Nanobody mutations at the surface of FlgD

The target is FlgD, the basal-body rod modification protein of Pseudomonadota, which helps assemble the flagellar hook. The site is a patch of beta strands and adjoining loops with both hydrophobic and charged side chains.

Target sequence: MATTATSTSTNPAADIYSSLNGKSTTTTNSANSMGEAESRFLKLLTTQMKNQDPLNPLDNAQVTSQLAQISTVNGIEKLNTTLSQLIDGQAQSQALQAASLVGHGVLVAGNAFPLANGTAVAGFELEGGADKVSITIKDANGVAVRTLTMDDVDAGVHPFAWDGKNDDGTVLASGDYSFDVTATQGNDKVKVTKLQYGIVNSVAGSATGVVANLGSLGKFGMNDIKQIL

Starting nanobody sequence: QVKLQESGGGLVQPGESLTLSCAVSVRSLSFYDMGWYRQAPGKQREMVASINLLGIPKYLDSVKGRFTVSRDNTKNTVKLQMNSLKPEDTAIYYCNAKLYRSKGSIDYWGQGTQVTVSS

All structures and binding outcomes here come from computation, not measurement. Numbering runs sequentially along each chain and follows no antibody scheme. Each mutant is made from and compared with the parent, the best design so far.

In the starting model, the nanobody's CDR1 lies against target residues 148 to 151, F160 and A161. CDR2 covers target V121 and residues 159 to 161, while CDR3 reaches target M150 and D154.

The first mutant combines S to I at position 28 in CDR1 with S to G at position 105 in CDR3, and computed scoring places it below the parent. Binder S28 rests on target L148 and hydrogen bonds to the backbone of target T149, whereas S105 has no lasting contact. The mutant has no reliable pose. Loss of the hydroxyl at 28 is a plausible cause, though this pair cannot separate the two mutations.

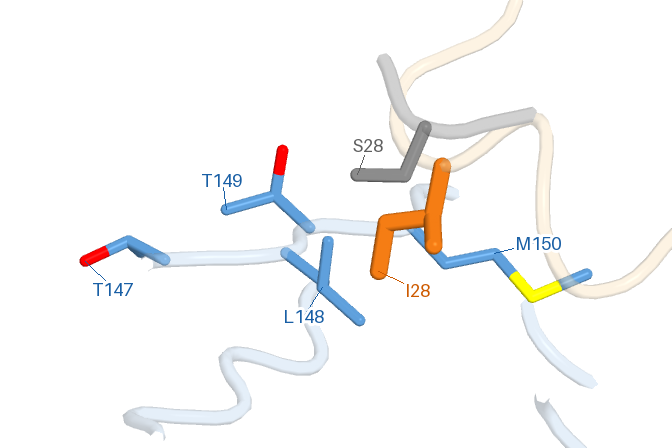
S to I at position 28, overlaid on the parent's pose near target L148 and T149, with the old side chain gray, the new one orange and target residues blue. In every panel, a dashed line is a polar contact in that particular model; the description keeps to bonds found in a majority of the models.

The predicted effect of R to M at position 101 in CDR3 is strongly detrimental. The arginine lies against target D154 and forms a salt bridge with it. Methionine is also long and flexible but uncharged, and the mutant cannot be placed with confidence, suggesting that the charge pair helps anchor CDR3.

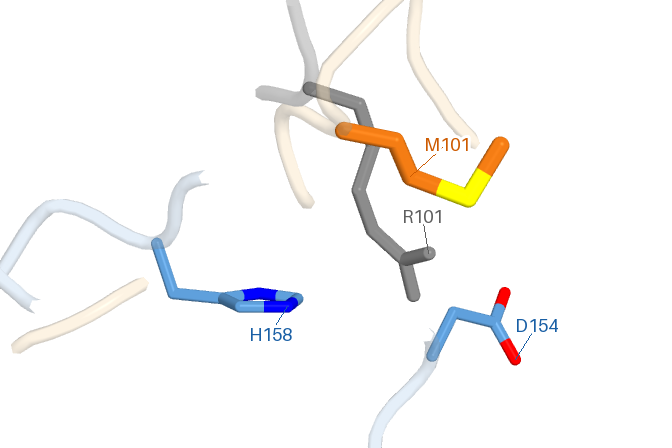
R to M at position 101, overlaid on the parent's pose beside target D154 and H158.

With L to F at position 29 and Y to N at position 100, one would expect much weaker binding than the parent's. Binder L29 has no steady contact, Y100 in CDR3 only grazes target P159 and Q227, and the mutant's placement is uncertain. The contacts do not explain the loss, though a larger residue at 29 might distort CDR1.

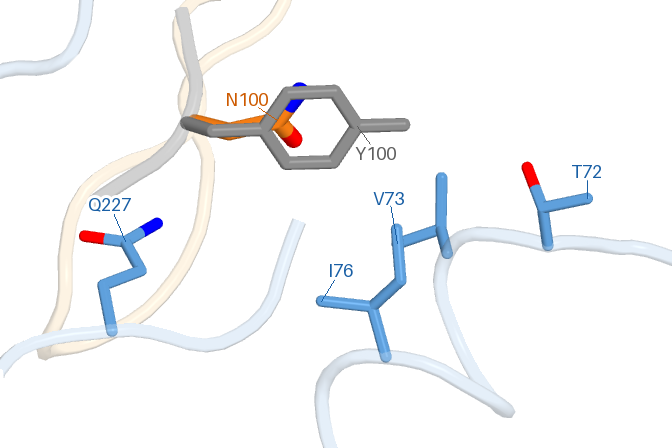
Y to N at position 100, overlaid on the parent's pose near target T72, V73, I76 and Q227.

G to K at position 104 in CDR3 scores about level with the parent in the prediction. Neither residue keeps in contact with the target, so the added charge appears to find no partner. The mutation is not kept.

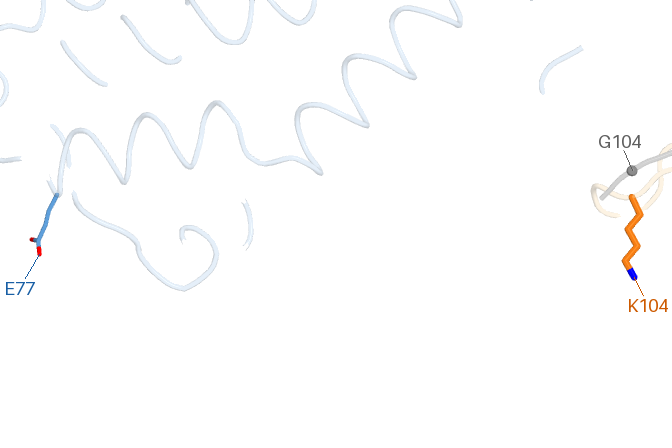
G to K at position 104, with target E77.

The modelled effect of Y to L at position 59 in CDR2 is about neutral. Neither the ring nor its smaller aliphatic replacement engages the target steadily, and the parent keeps its tyrosine.

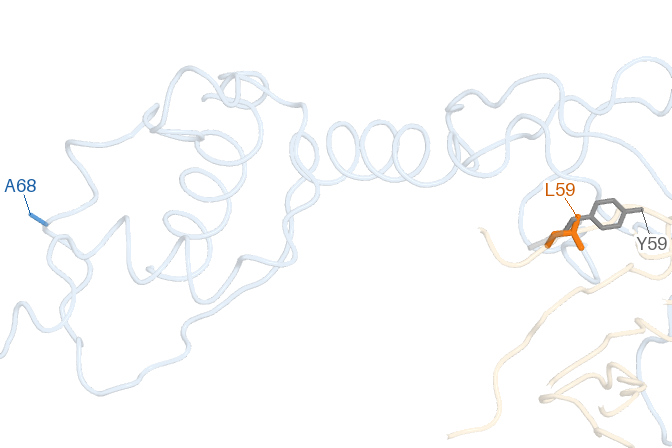
Y to L at position 59, with target A68.

A mutant with L to E at position 54 and Y to G at position 100 is expected to bind far more weakly. Binder L54 in CDR2 sits against target V121, Y100 brushes target P159 and Q227, and no dependable pose remains once both are replaced. A carboxylate beside valine could be costly, as could a glycine that loosens CDR3, but neither is tested alone.

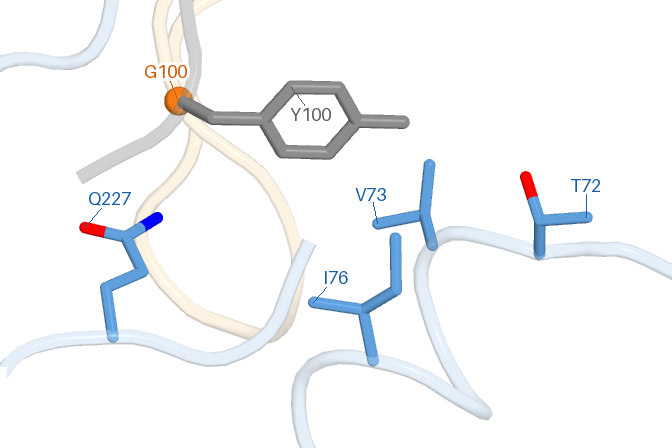
Y to G at position 100, overlaid on the parent's pose near target T72, V73, I76 and Q227.

Computed scoring of Y to G at position 32 puts it far below the parent. The tyrosine makes only glancing contact with target M150, too little to explain why the mutant lacks a clear pose. The ring may support the shape of CDR1, which glycine would leave more flexible.

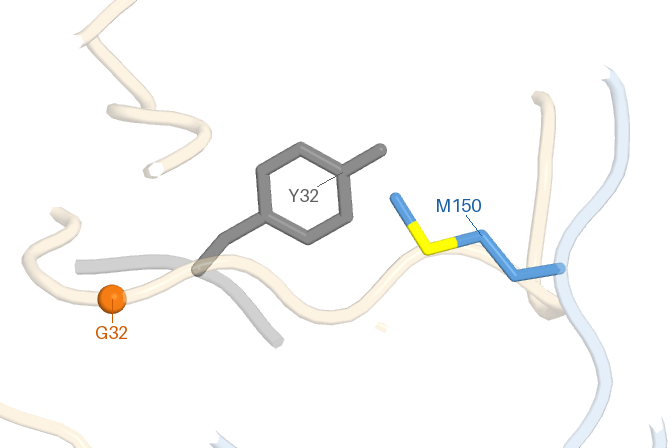
Y to G at position 32, overlaid on the parent's pose beside target M150.

The effect of S to V at position 28 is predicted to be very unfavorable, with no reliable pose. Valine cannot reproduce the serine's hydrogen bond to the backbone of target T149, and its branch may crowd target L148. Isoleucine shares both features, so this position seems to suit a small polar residue.

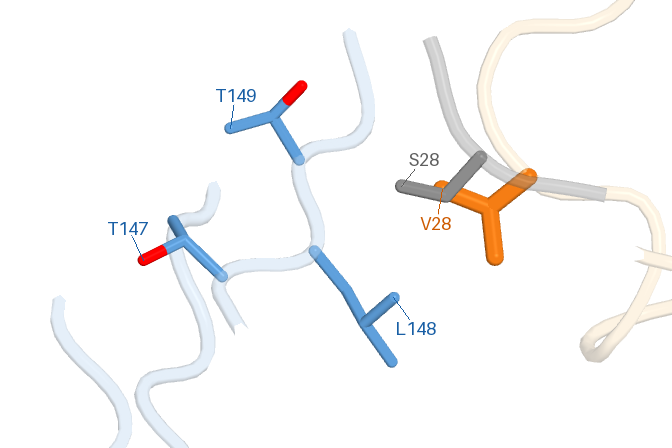
S to V at position 28, with target T147, L148 and T149.

One would expect the mutant with S to F at position 30 in CDR1 and L to M at position 53 in CDR2 to bind about as tightly as the parent. Binder S30 hydrogen bonds to the backbone of target A161 through both its backbone and its side chain, while L53 covers target P159, F160 and A161. The mutant takes a different pose, with F30 on those three residues and M53 on target T119 and V121. New packing may offset the lost hydrogen bonds, and neither mutation is kept.

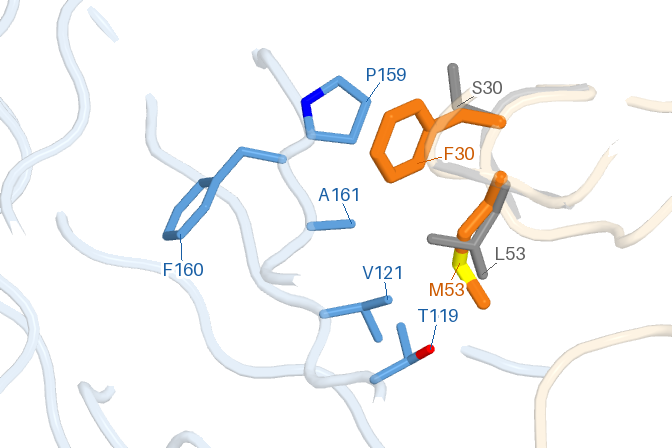
S to F at position 30 and L to M at position 53, with the parent overlaid on the new pose near target T119, V121, P159, F160 and A161.

R to Y at position 27 in CDR1 scores far below the parent in the prediction. The arginine lies along target T149 and D151 and forms a salt bridge with the latter. Tyrosine gives no convincing placement, probably because a neutral ring cannot replace that charge pair.

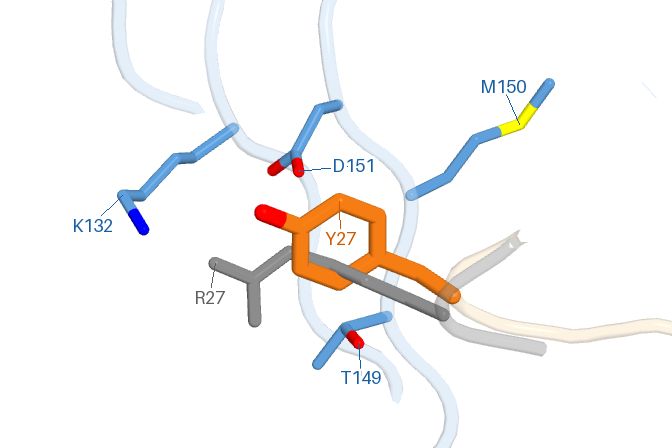
R to Y at position 27, overlaid on the parent's pose near target T149 and D151.

The computed effect of K to D at position 58 in CDR2 is roughly neutral. The lysine has no lasting contact, and the aspartate only skims target S71 and T72. Charge seems to matter little here, and the parent is unchanged.

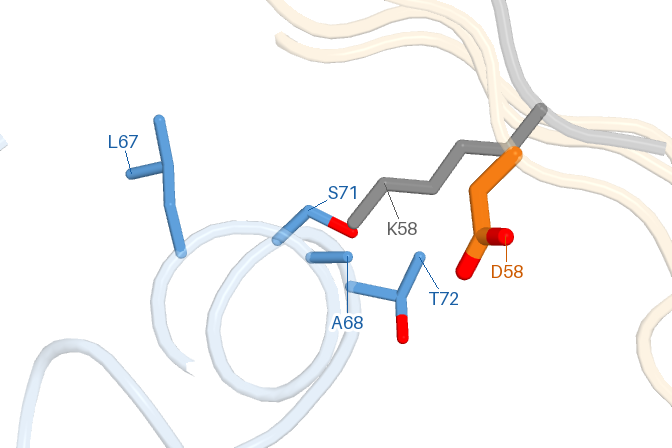
K to D at position 58, with target S71 and T72.

With Y to S at position 100 and G to A at position 104, the mutant is expected to bind more tightly than the parent. Serine grazes target P159 and Q227 as tyrosine did, and position 104 still has no steady partner. Nearby, binder S102 gains packing and a backbone-to-backbone hydrogen bond with target V157, while binder L99 leaves target M150. CDR3 may settle better against the strand, though neither mutation can be credited alone. This mutant becomes the parent.

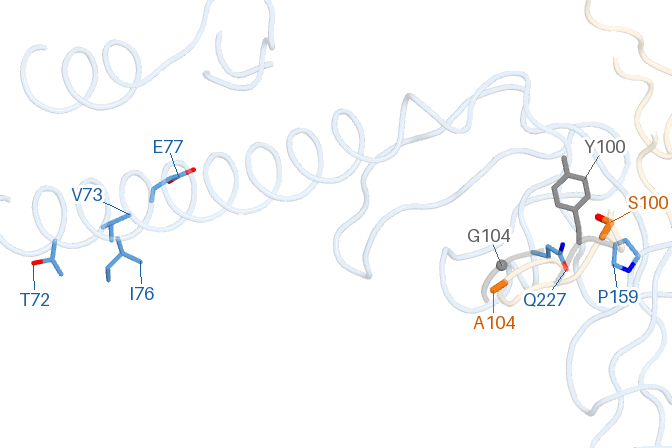
Y to S at position 100 and G to A at position 104, with target E77, P159 and Q227.

Computed scoring places F to W at position 31 in CDR1 far below the new parent. The phenylalanine nestles among target I135, L148, T149, M150 and F160, a mostly hydrophobic pocket. With tryptophan the pose becomes uncertain, suggesting that the larger ring does not fit.

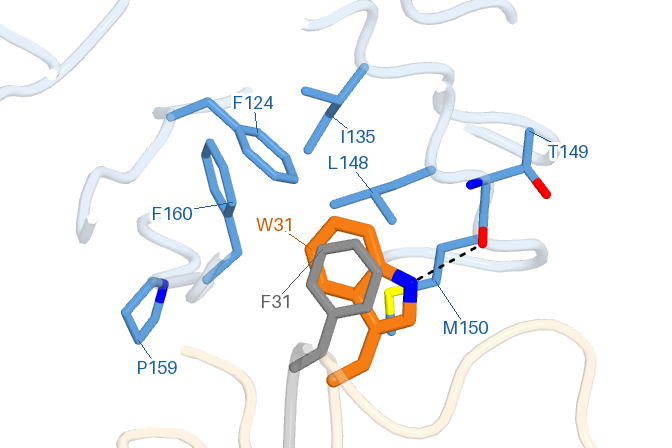
F to W at position 31, with target I135, L148, M150 and F160.

The predicted effect of S to N at position 30 is favorable. Asparagine keeps the serine's contact with target L148 and both hydrogen bonds to target A161. Binder S28 recovers its starting contacts with target L148 and T149, and binder L99 returns to target M150. In the framework, binder D72 loses a salt bridge with target K165, and binder T74 a hydrogen bond to target D163. Since the contacts at 30 are unchanged, the gain may come from better seating of CDR1. N30 is carried forward.

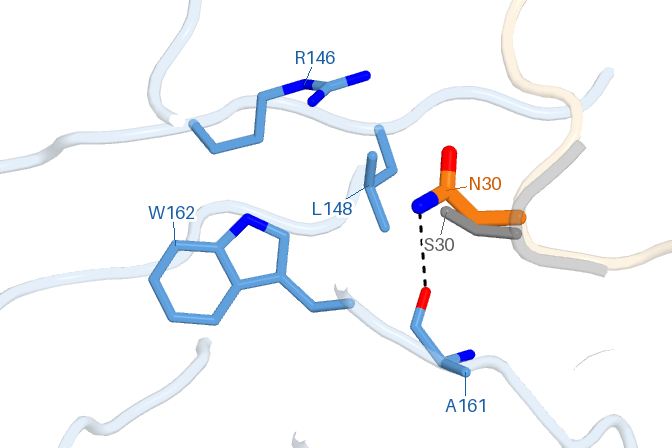
S to N at position 30, with target R146, L148, A161 and W162.

One would expect L to P at position 54 to weaken binding greatly. Proline still touches target V121, but the pose shifts and binder S28 loses its hold on target L148 and T149. Proline's constrained backbone may reshape CDR2 enough to unseat CDR1.

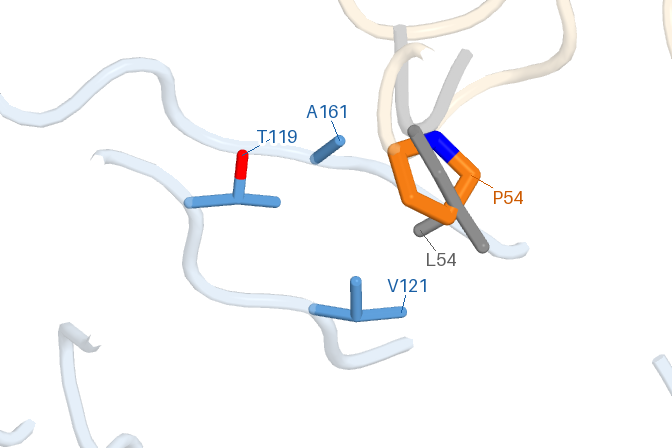
L to P at position 54, with target T119, V121 and A161.

S to I at position 100 scores above the parent in the prediction. Both residues rest against target P159, and isoleucine offers the proline ring more nonpolar surface. That may explain the gain, although no new contact appears, and binder L53 and L99 lose touch with target P159 and M150, respectively. I100 joins the parent.

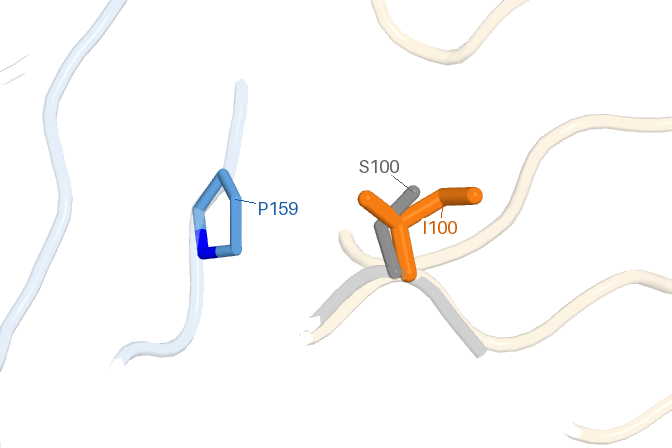
S to I at position 100, with target P159.

The modelled effect of L to A at position 54 together with I to R at position 100 is about neutral. Position 54 trades packing against target V121 for a backbone hydrogen bond to target T119, and arginine keeps the contact with target P159. As the pose shifts, binder L53 exchanges target F160 for P159, binder L99 regains target M150, and binder S102 lets go of target V157. Gains and losses appear to cancel, and the parent stands.

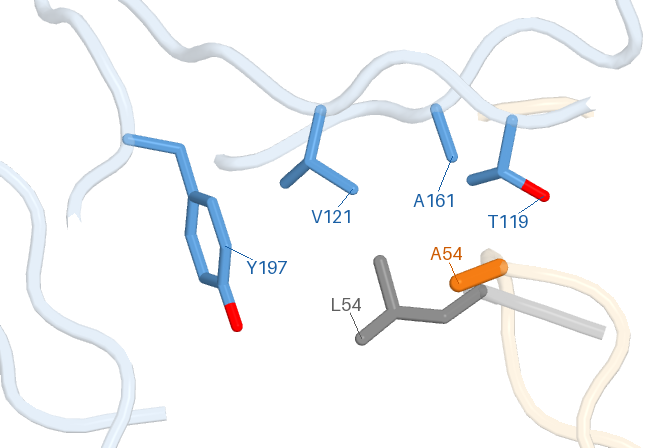
L to A at position 54, with target T119, V121, A161 and Y197.

The best design overall carries S to N at position 30, Y to I at position 100 and G to A at position 104. It is predicted to bind far better than the starting nanobody, and its interface is modelled with confidence.

Final nanobody sequence: QVKLQESGGGLVQPGESLTLSCAVSVRSLNFYDMGWYRQAPGKQREMVASINLLGIPKYLDSVKGRFTVSRDNTKNTVKLQMNSLKPEDTAIYYCNAKLIRSKASIDYWGQGTQVTVSS

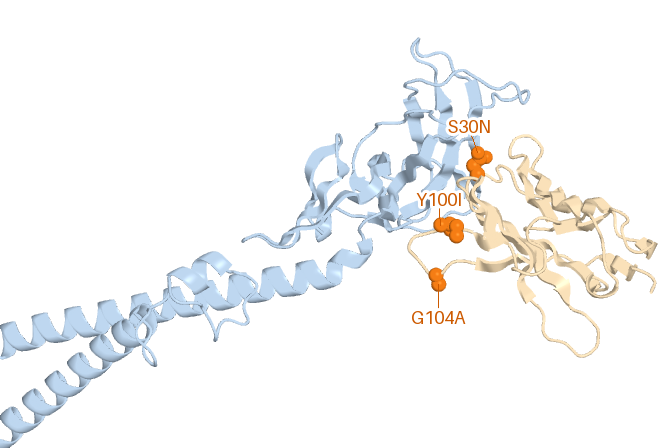
The whole final complex, with the target pale blue, the binder pale orange and the side chains that differ from the start as orange spheres.

The predictions favor a binder with a hydrophobic center and two charge pairs. Binder F31 fills the pocket of target I135, L148, M150 and F160, while binder R27 and R101 pair with target D151 and D154. Small polar residues bond to the backbone of the target's strands: binder S28 to target T149, binder N30 to target A161, and binder S102 to target V157. Aliphatic side chains complete the interface, with binder L53 on target F160 and A161, binder L54 on target V121, and binder I100 on target P159, though these three tolerate some replacements in paired mutants. Binder positions 58, 59 and 104 appear permissive.

The predictions disfavor removing either anchoring arginine, enlarging F31 to tryptophan, putting a branched hydrophobic residue at 28, and introducing glycine at 32 or proline at 54.